# Editing an antibody Fv against a MoaD/ThiS family protein

Target, from Thermodesulfobacteriota: MNVQIMCREHQFPPGTKFRAVVELIRQRLAEEPMIKAIKAKTGQDHIVFVLNGRIIREPAYDQTELQEGDDIRWVHPYFGG

Starting Fv: VH: QVQLKESGPGLVAPSQSLSITCTVSGFSLTDYSVHWVRQPPGKGLEWLGVIDDGGDTGYNSALMSRLSINRDNSKSQVFLKLNSLQTDDTAIYYCARQDEDYLGAIAYWGQGTLVTVSA VL: DIQMTQSPASLSASVGETVTITCRASENIYMNLAWYQHKQGKSPQLLVYNLFIWGEGVPSRFSGSGSGTQFSLKINSLQPEDFGSYYCQHDHRSPWTFGGGTKLEIK

Folding the sequences together gives this model.
């Protein structure tokens, strides 16, 4: 099934849970300096995932199956001074 | 429509330098990474290097002393240069485009160009 | 550098059979693995990336699996057009090394 991730189309196997996208994105971002710094200070990367315009969080990652045409985005954590 | 095409010398003598030009169309070099891959006769694929959308490069560790990748964004061209050629540098050379930095892979390939290094 | 060890080096199978090709990384590459098909006289074709995402136009009979250091490409119900060579590649960090390849011959 085809889903969009940050406006780019990707074809996932049927039955794929949203958790798979979370894992792919987190591992790709793990080496970014801001993400590393946040994890070192807080123990978490604080990446926010958005599915079809709505924030999605635990435990929904394992309960949500990807659907044809899903629009998936992520937001980097931001710290104001 | 995304296209990449390699143009190389065909036959080159040992100890000289190889220059291959990859001409791209259907996209801007400032938006995508371009990779170089080769396949020697009877052997597998060998990754040579990459130039990313910002112009930064990465190279195969075994070849990095002899290898450079450059580009001319206004001409839509990427250049591969390999110095001090040996006969085992004989291969089909490919340029190919990566789709995106985070989840993308090398999805669009040129047709390849055969380079033979022979006395 | 990360070494990619691919097995078997060659494989013969009949149309309709299911085959599995394996790839081992010398260190943890998480899910940062792609599979390519390369037929003689043609350019390589991306089959699967980020472990299990299909490349454009790739039939669903191809599937990737694994994690960490152990990976597989499964081809269900082999077709005549599936013969050729198959390569795994990691993109965890530069350099992006390929496996040694598997030549699939169909009888």

The site on this MoaD/ThiS family protein combined a strand (Arg8 to Phe12), the following loop and a helix carrying Leu24, Ile25, Gln27 and Arg28. Binder residues are prefixed H: (heavy) or L: (light) and numbered sequentially along each chain; unprefixed residues belong to the target. Every structure, and every verdict on binding, was computed rather than measured. Each candidate was compared with the parent sequence, meaning the best design so far.

## 1. H:Y102P, L:Y30Q, L:N32S

Together, H:Y102P, L:Y30Q and L:N32S raised predicted affinity greatly. H:Pro102 kept the tyrosine's contacts with Arg28 and Trp74, lost Leu29 and Glu32, and gained Ile25. L:Gln30 still lay against Gln27. L:Ser32 hydrogen-bonded to Gln27 but no longer to Arg28, which gained a backbone hydrogen bond with L:Asp91. Proline may have stiffened its loop, though no edit was isolated. All three were carried forward.

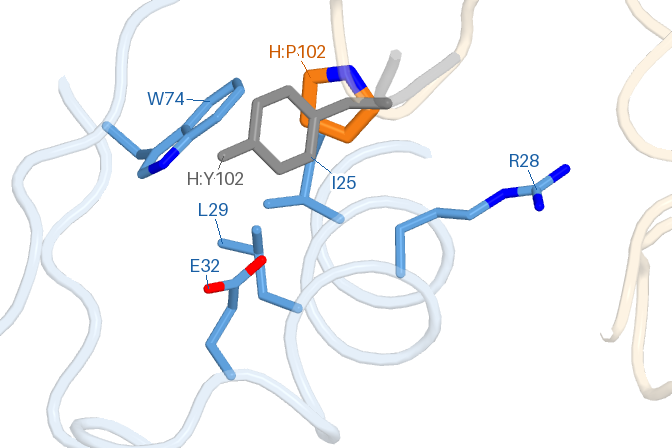
H:Y102P, with the old side chain gray, the new one orange, and target residues including Ile25, Arg28 and Trp74 blue. These views use one predicted model apiece and draw its polar contacts as dashes; the discussion ignores those that don't recur across predictions.

## 2. H:L103E, L:I53P

The prediction was that H:L103E with L:I53P weakened binding severely, so the parent stayed. H:Leu103 had nestled against His10, Leu24 and Ile25, and L:Ile53 against His10, Gln11 and Phe12. Glutamate probably suited that greasy patch poorly, and proline may have distorted CDR-L2. No reliable complex emerged to confirm either idea.

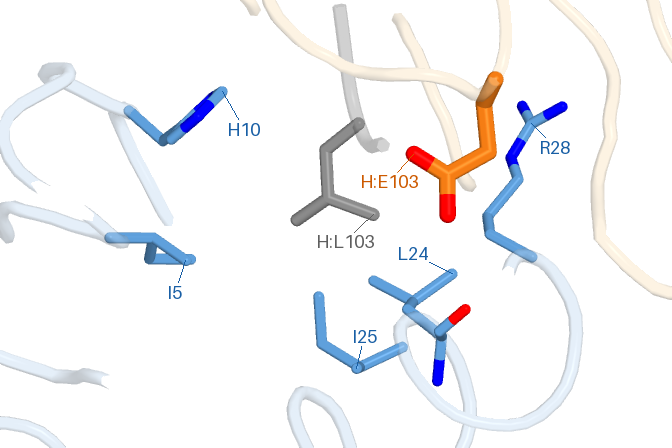
H:L103E overlaid on the parent's pose, near His10, Leu24 and Ile25.

## 3. H:P102W, L:Q30R, L:N50W

With H:P102W, L:Q30R and L:N50W, the modelled grip was far looser, and the candidate was dropped. H:Pro102 and L:Asn50 had both engaged Arg28, while L:Gln30 touched Gln27. The new contacts were uncertain, but two tryptophans could have crowded the helix, and arginine might have repelled Arg28.

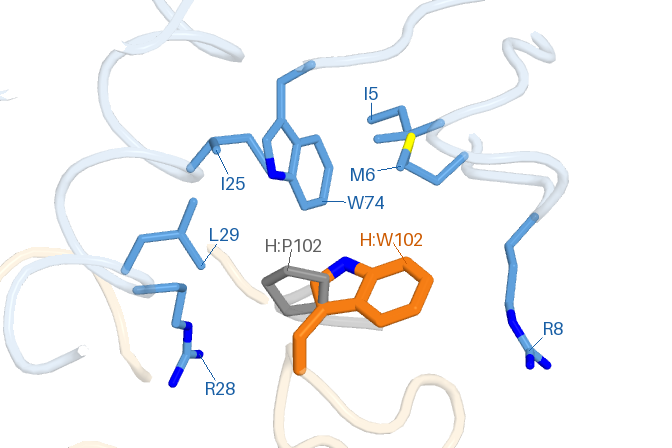
H:P102W overlaid on the parent's pose, near Ile25, Arg28 and Trp74.

## 4. H:P102Y, L:Q30Y, L:W54Y

Next came H:P102Y, L:Q30Y and L:W54Y, which lowered predicted affinity sharply and were discarded. The first two restored starting residues, possibly undoing the earlier gain. L:Trp54 had spanned Gln11 through Pro14, a surface that tyrosine's smaller ring might cover less well. The candidate could not be placed reliably.

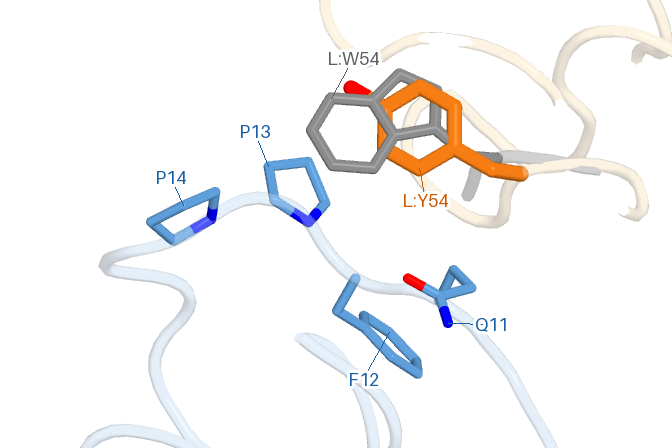
L:W54Y overlaid on the parent's pose, beside Gln11 through Pro14.

## 5. H:P102Y, L:M31Q

H:P102Y plus L:M31Q was expected to weaken binding greatly, and neither edit was kept. L:Met31 had rested on Glu23 and Leu24, with a backbone hydrogen bond to Gln27. Polar glutamine may have matched Leu24 poorly, or losing the proline may have mattered; no trustworthy structure settled it.

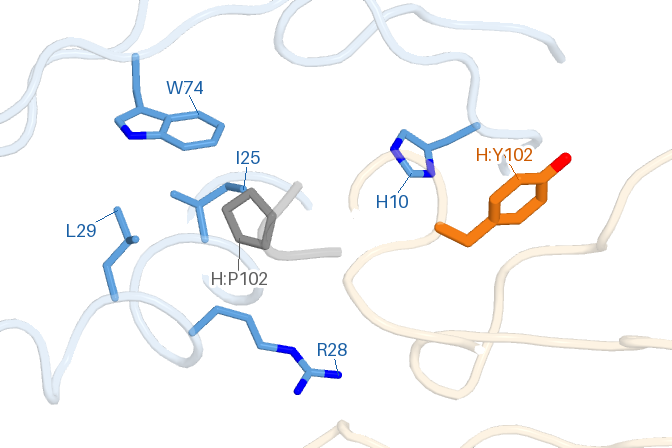
H:P102Y overlaid on the parent's pose, near Arg28, Leu29 and Trp74.

## 6. H:D101H, H:P102K, H:L103E

The H:D101H, H:P102K and H:L103E candidate had a much looser predicted hold and was set aside. These consecutive CDR-H3 positions had linked Arg8 and His10 to the helix. Its own binding geometry was unresolved, but removing an acid beside Arg8 and putting charges near Ile25 were plausible costs.

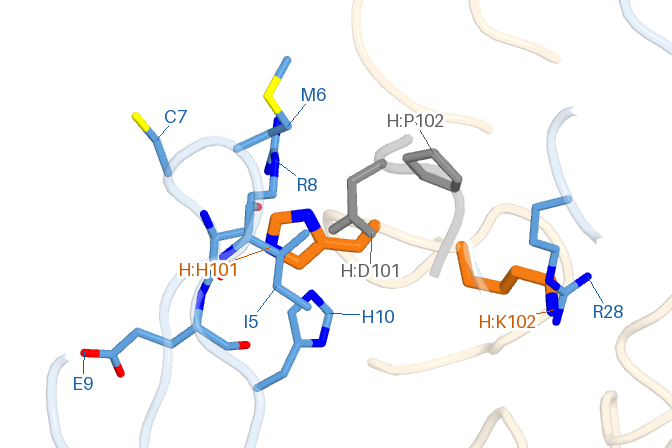
H:D101H and H:P102K overlaid on the parent's pose, near Arg8, His10 and Arg28.

## 7. H:P102Q, L:S32G, L:Y49K

Combining H:P102Q, L:S32G and L:Y49K lowered computed affinity steeply, leaving the parent in place. L:Tyr49 had both leaned on and hydrogen-bonded to His10, and L:Ser32 had bonded to Gln27. No dependable pose was found, perhaps because the aromatic ring, serine hydroxyl and rigid proline all went at once.

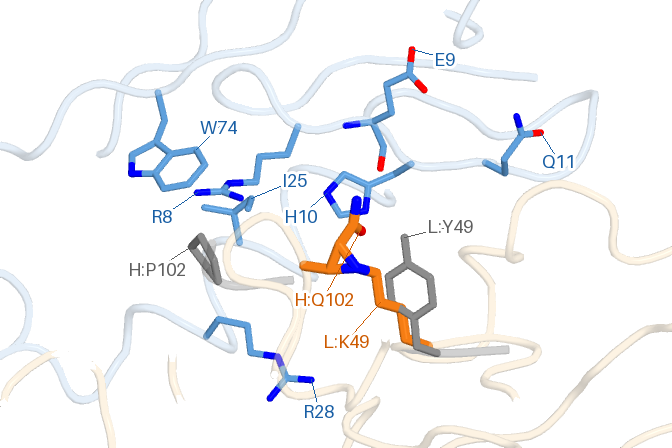
H:P102Q and L:Y49K overlaid on the parent's pose, near His10, Ile25 and Arg28.

## 8. H:D99E, H:P102G, L:F52L

H:D99E, H:P102G and L:F52L were predicted to weaken binding substantially and went no further. H:Asp99 had only grazed Arg8, while L:Phe52 had covered Phe12 and Pro13. Glycine may have made CDR-H3 too flexible, although that remained a guess without a convincing complex.

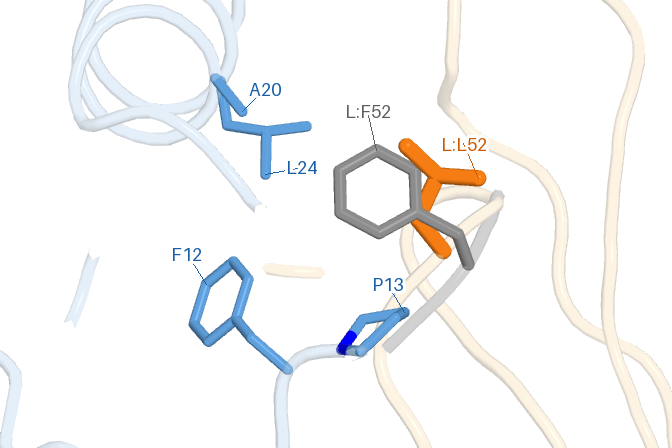
L:F52L overlaid on the parent's pose, beside Phe12 and Pro13.

## 9. H:L103I, L:M31F, L:Y49R

After H:L103I, L:M31F and L:Y49R, the computed grip was far looser, so the parent stood. H:Leu103 and L:Met31 had shared Leu24, where differently shaped hydrophobes might have fitted badly. Arginine also replaced the ring against His10 with a positive charge. The resulting contacts could not be assigned.

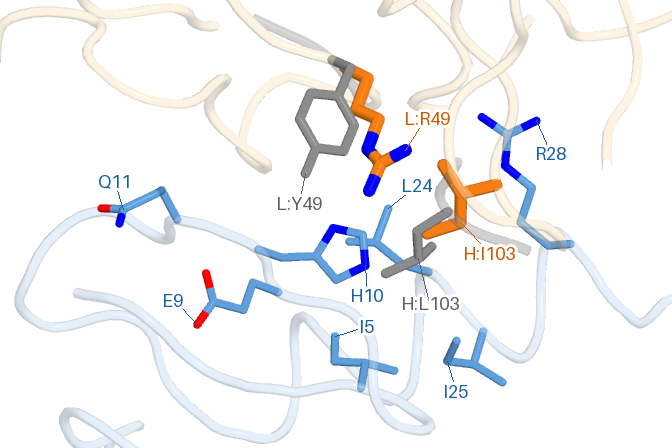
H:L103I and L:Y49R overlaid on the parent's pose, near His10, Leu24 and Ile25.

## 10. H:Y32L, H:D101R

Pairing H:Y32L with H:D101R lowered predicted affinity drastically, and both were rejected. Both original residues had touched Arg8, the tyrosine also through a hydrogen bond. Repulsion between H:Arg101 and Arg8 seemed a reasonable explanation, though no firm pose supported it.

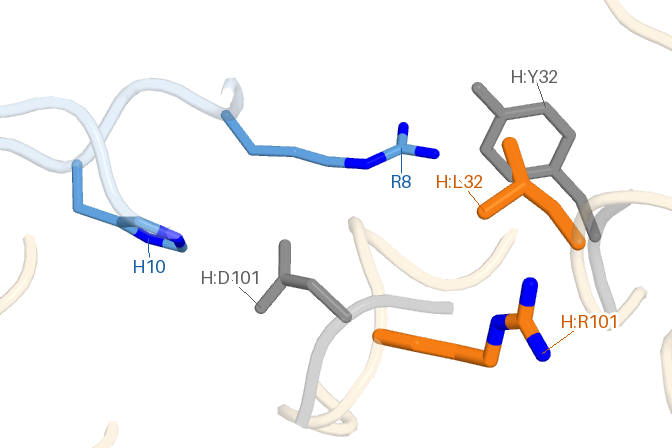
H:D101R and H:Y32L overlaid on the parent's pose, near Arg8 and His10.

## 11. H:Y32V, L:F52I

The prediction for H:Y32V with L:F52I was stronger binding, and this became the parent sequence. H:Val32 gave up the tyrosine's hold on Arg8 and made no consistent target contact. L:Ile52 kept Phe12, a suitable hydrophobic partner, but lost Pro13. These losses did not explain the gain, and neither edit was tested alone.

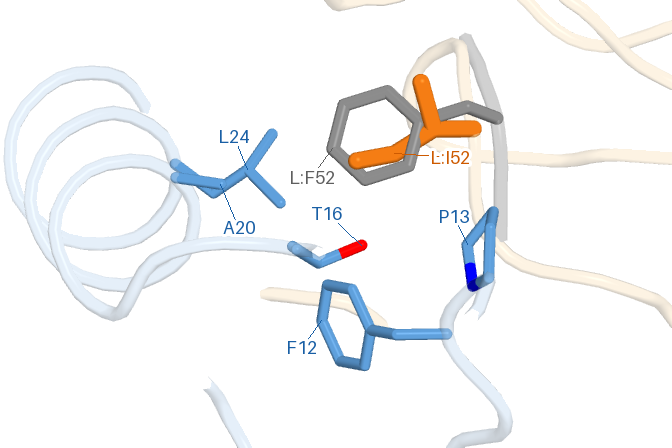
L:F52I, shown with Phe12, Pro13 and Ala20.

## 12. L:I53S, L:D91G

The L:I53S and L:D91G candidate's predicted grip was much looser than the new parent's, and it was dropped. L:Ile53 had lain along His10 to Phe12, and L:Asp91 had formed a salt bridge with Arg28. Its placement was uncertain, presumably reflecting lost nonpolar surface, lost charge pairing or both.

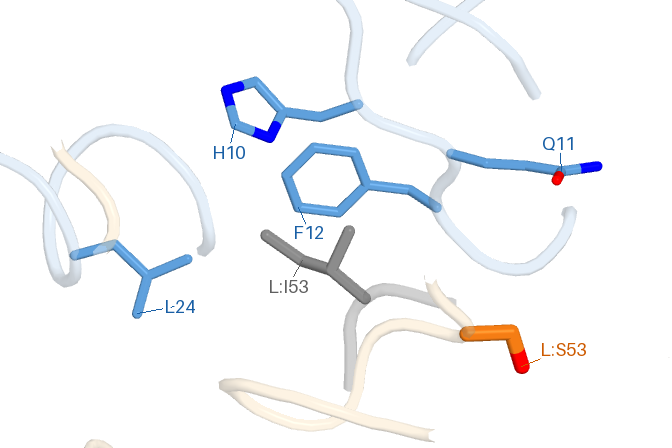
L:I53S overlaid on the parent's pose, beside His10, Gln11 and Phe12.

## 13. H:P102S, H:L103A

Introducing H:P102S and H:L103A lowered modelled affinity greatly, so neither was retained. In this parent, H:Pro102 touched only Arg28, while H:Leu103 still met His10, Leu24 and Ile25. Smaller side chains probably left that patch underfilled, but no credible arrangement was available to inspect.

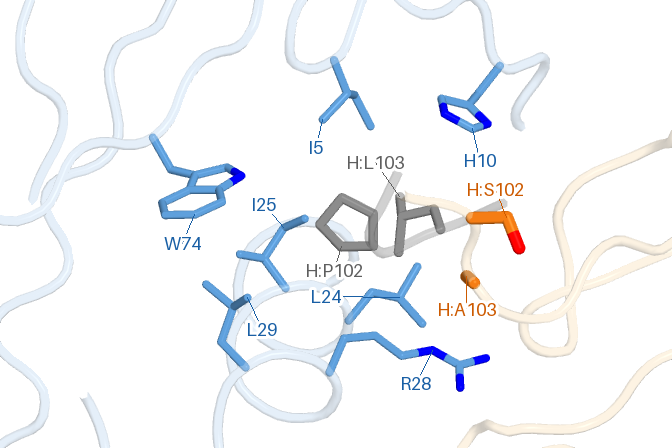
H:L103A and H:P102S overlaid on the parent's pose, near Leu24, Ile25 and Arg28.

## 14. L:Y49R, L:I52L, L:D91Y

L:Y49R, L:I52L and L:D91Y were expected to weaken binding severely and were discarded. The replaced residues had contacted His10, Phe12 and Arg28, respectively. With the new interface undefined, losing the salt bridge or the ring against His10 seemed a likelier cause than the conservative leucine swap.

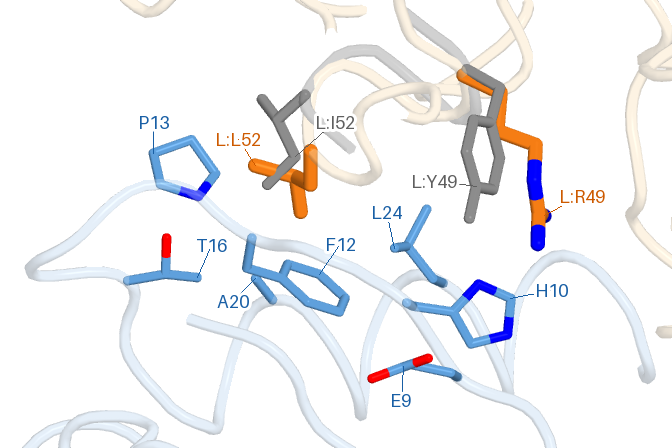
L:I52L and L:Y49R overlaid on the parent's pose, near His10 and Phe12.

## 15. L:Y49D, L:N50I, L:I53V

With L:Y49D, L:N50I and L:I53V, the predicted hold was far looser, and the parent remained. Aspartate lacked the ring that had met His10, isoleucine's side chain could not hydrogen-bond to Arg28, and valine offered the strand less surface. Any of these could have contributed, and no clear binding mode emerged.

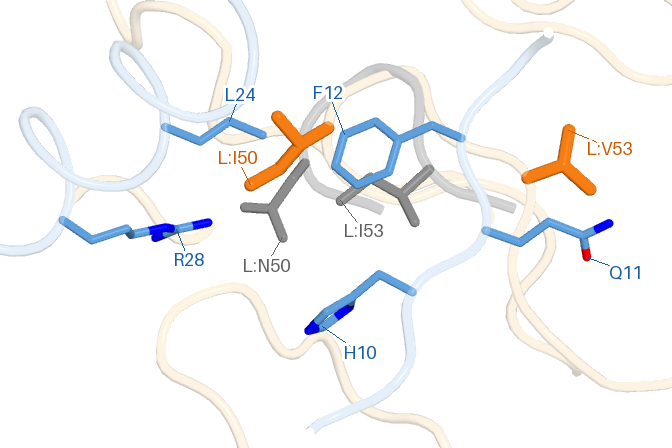
L:I53V and L:N50I overlaid on the parent's pose, near Phe12, Leu24 and Arg28.

## The best design and its lessons

Candidate 11 was best overall, with far stronger predicted binding than the start. It carried H:Y32V, H:Y102P, L:Y30Q, L:N32S and L:F52I.

Final Fv: VH: QVQLKESGPGLVAPSQSLSITCTVSGFSLTDVSVHWVRQPPGKGLEWLGVIDDGGDTGYNSALMSRLSINRDNSKSQVFLKLNSLQTDDTAIYYCARQDEDPLGAIAYWGQGTLVTVSA VL: DIQMTQSPASLSASVGETVTITCRASENIQMSLAWYQHKQGKSPQLLVYNLIIWGEGVPSRFSGSGSGTQFSLKINSLQPEDFGSYYCQHDHRSPWTFGGGTKLEIK

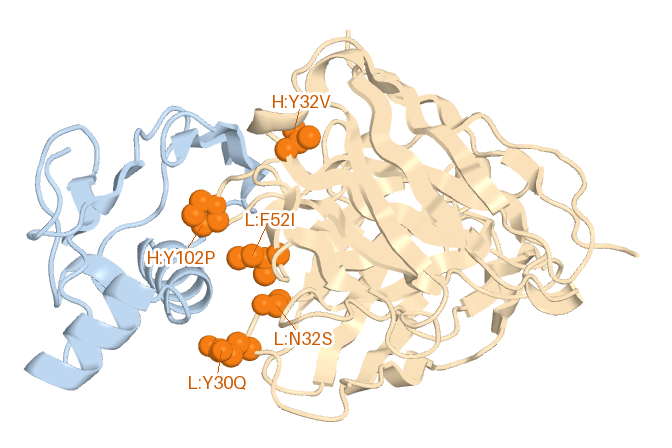
The final complex, with the target pale blue, the binder pale orange and side chains differing from the start as orange spheres.

On the helix, the predictions favored hydrophobic side chains against Leu24 (H:Leu103 and L:Met31) and a compact proline, H:Pro102, against Arg28. Arg28 also took an acid, L:Asp91, and small hydrogen-bonding partners, L:Asn50 and L:Ser32, the latter having regained that bond while holding Gln27.

Along the strand, they favored aromatic L:Tyr49 at His10, aliphatic L:Ile52 and L:Ile53 at Phe12, and broad L:Trp54, whose backbone paired with that of Gln11. Acids suited Arg8: H:Asp101 lay against it and H:Asp99 ended up in a salt bridge with it, despite the like charge of H:Arg97 nearby.

The predictions disfavored candidates that charged or shrank the hydrophobic tip of CDR-H3, replaced its proline, removed acids facing the target's arginines, or substituted L:Tyr49 or L:Ile53. Because edits always came in groups, each single-position preference remained an inference.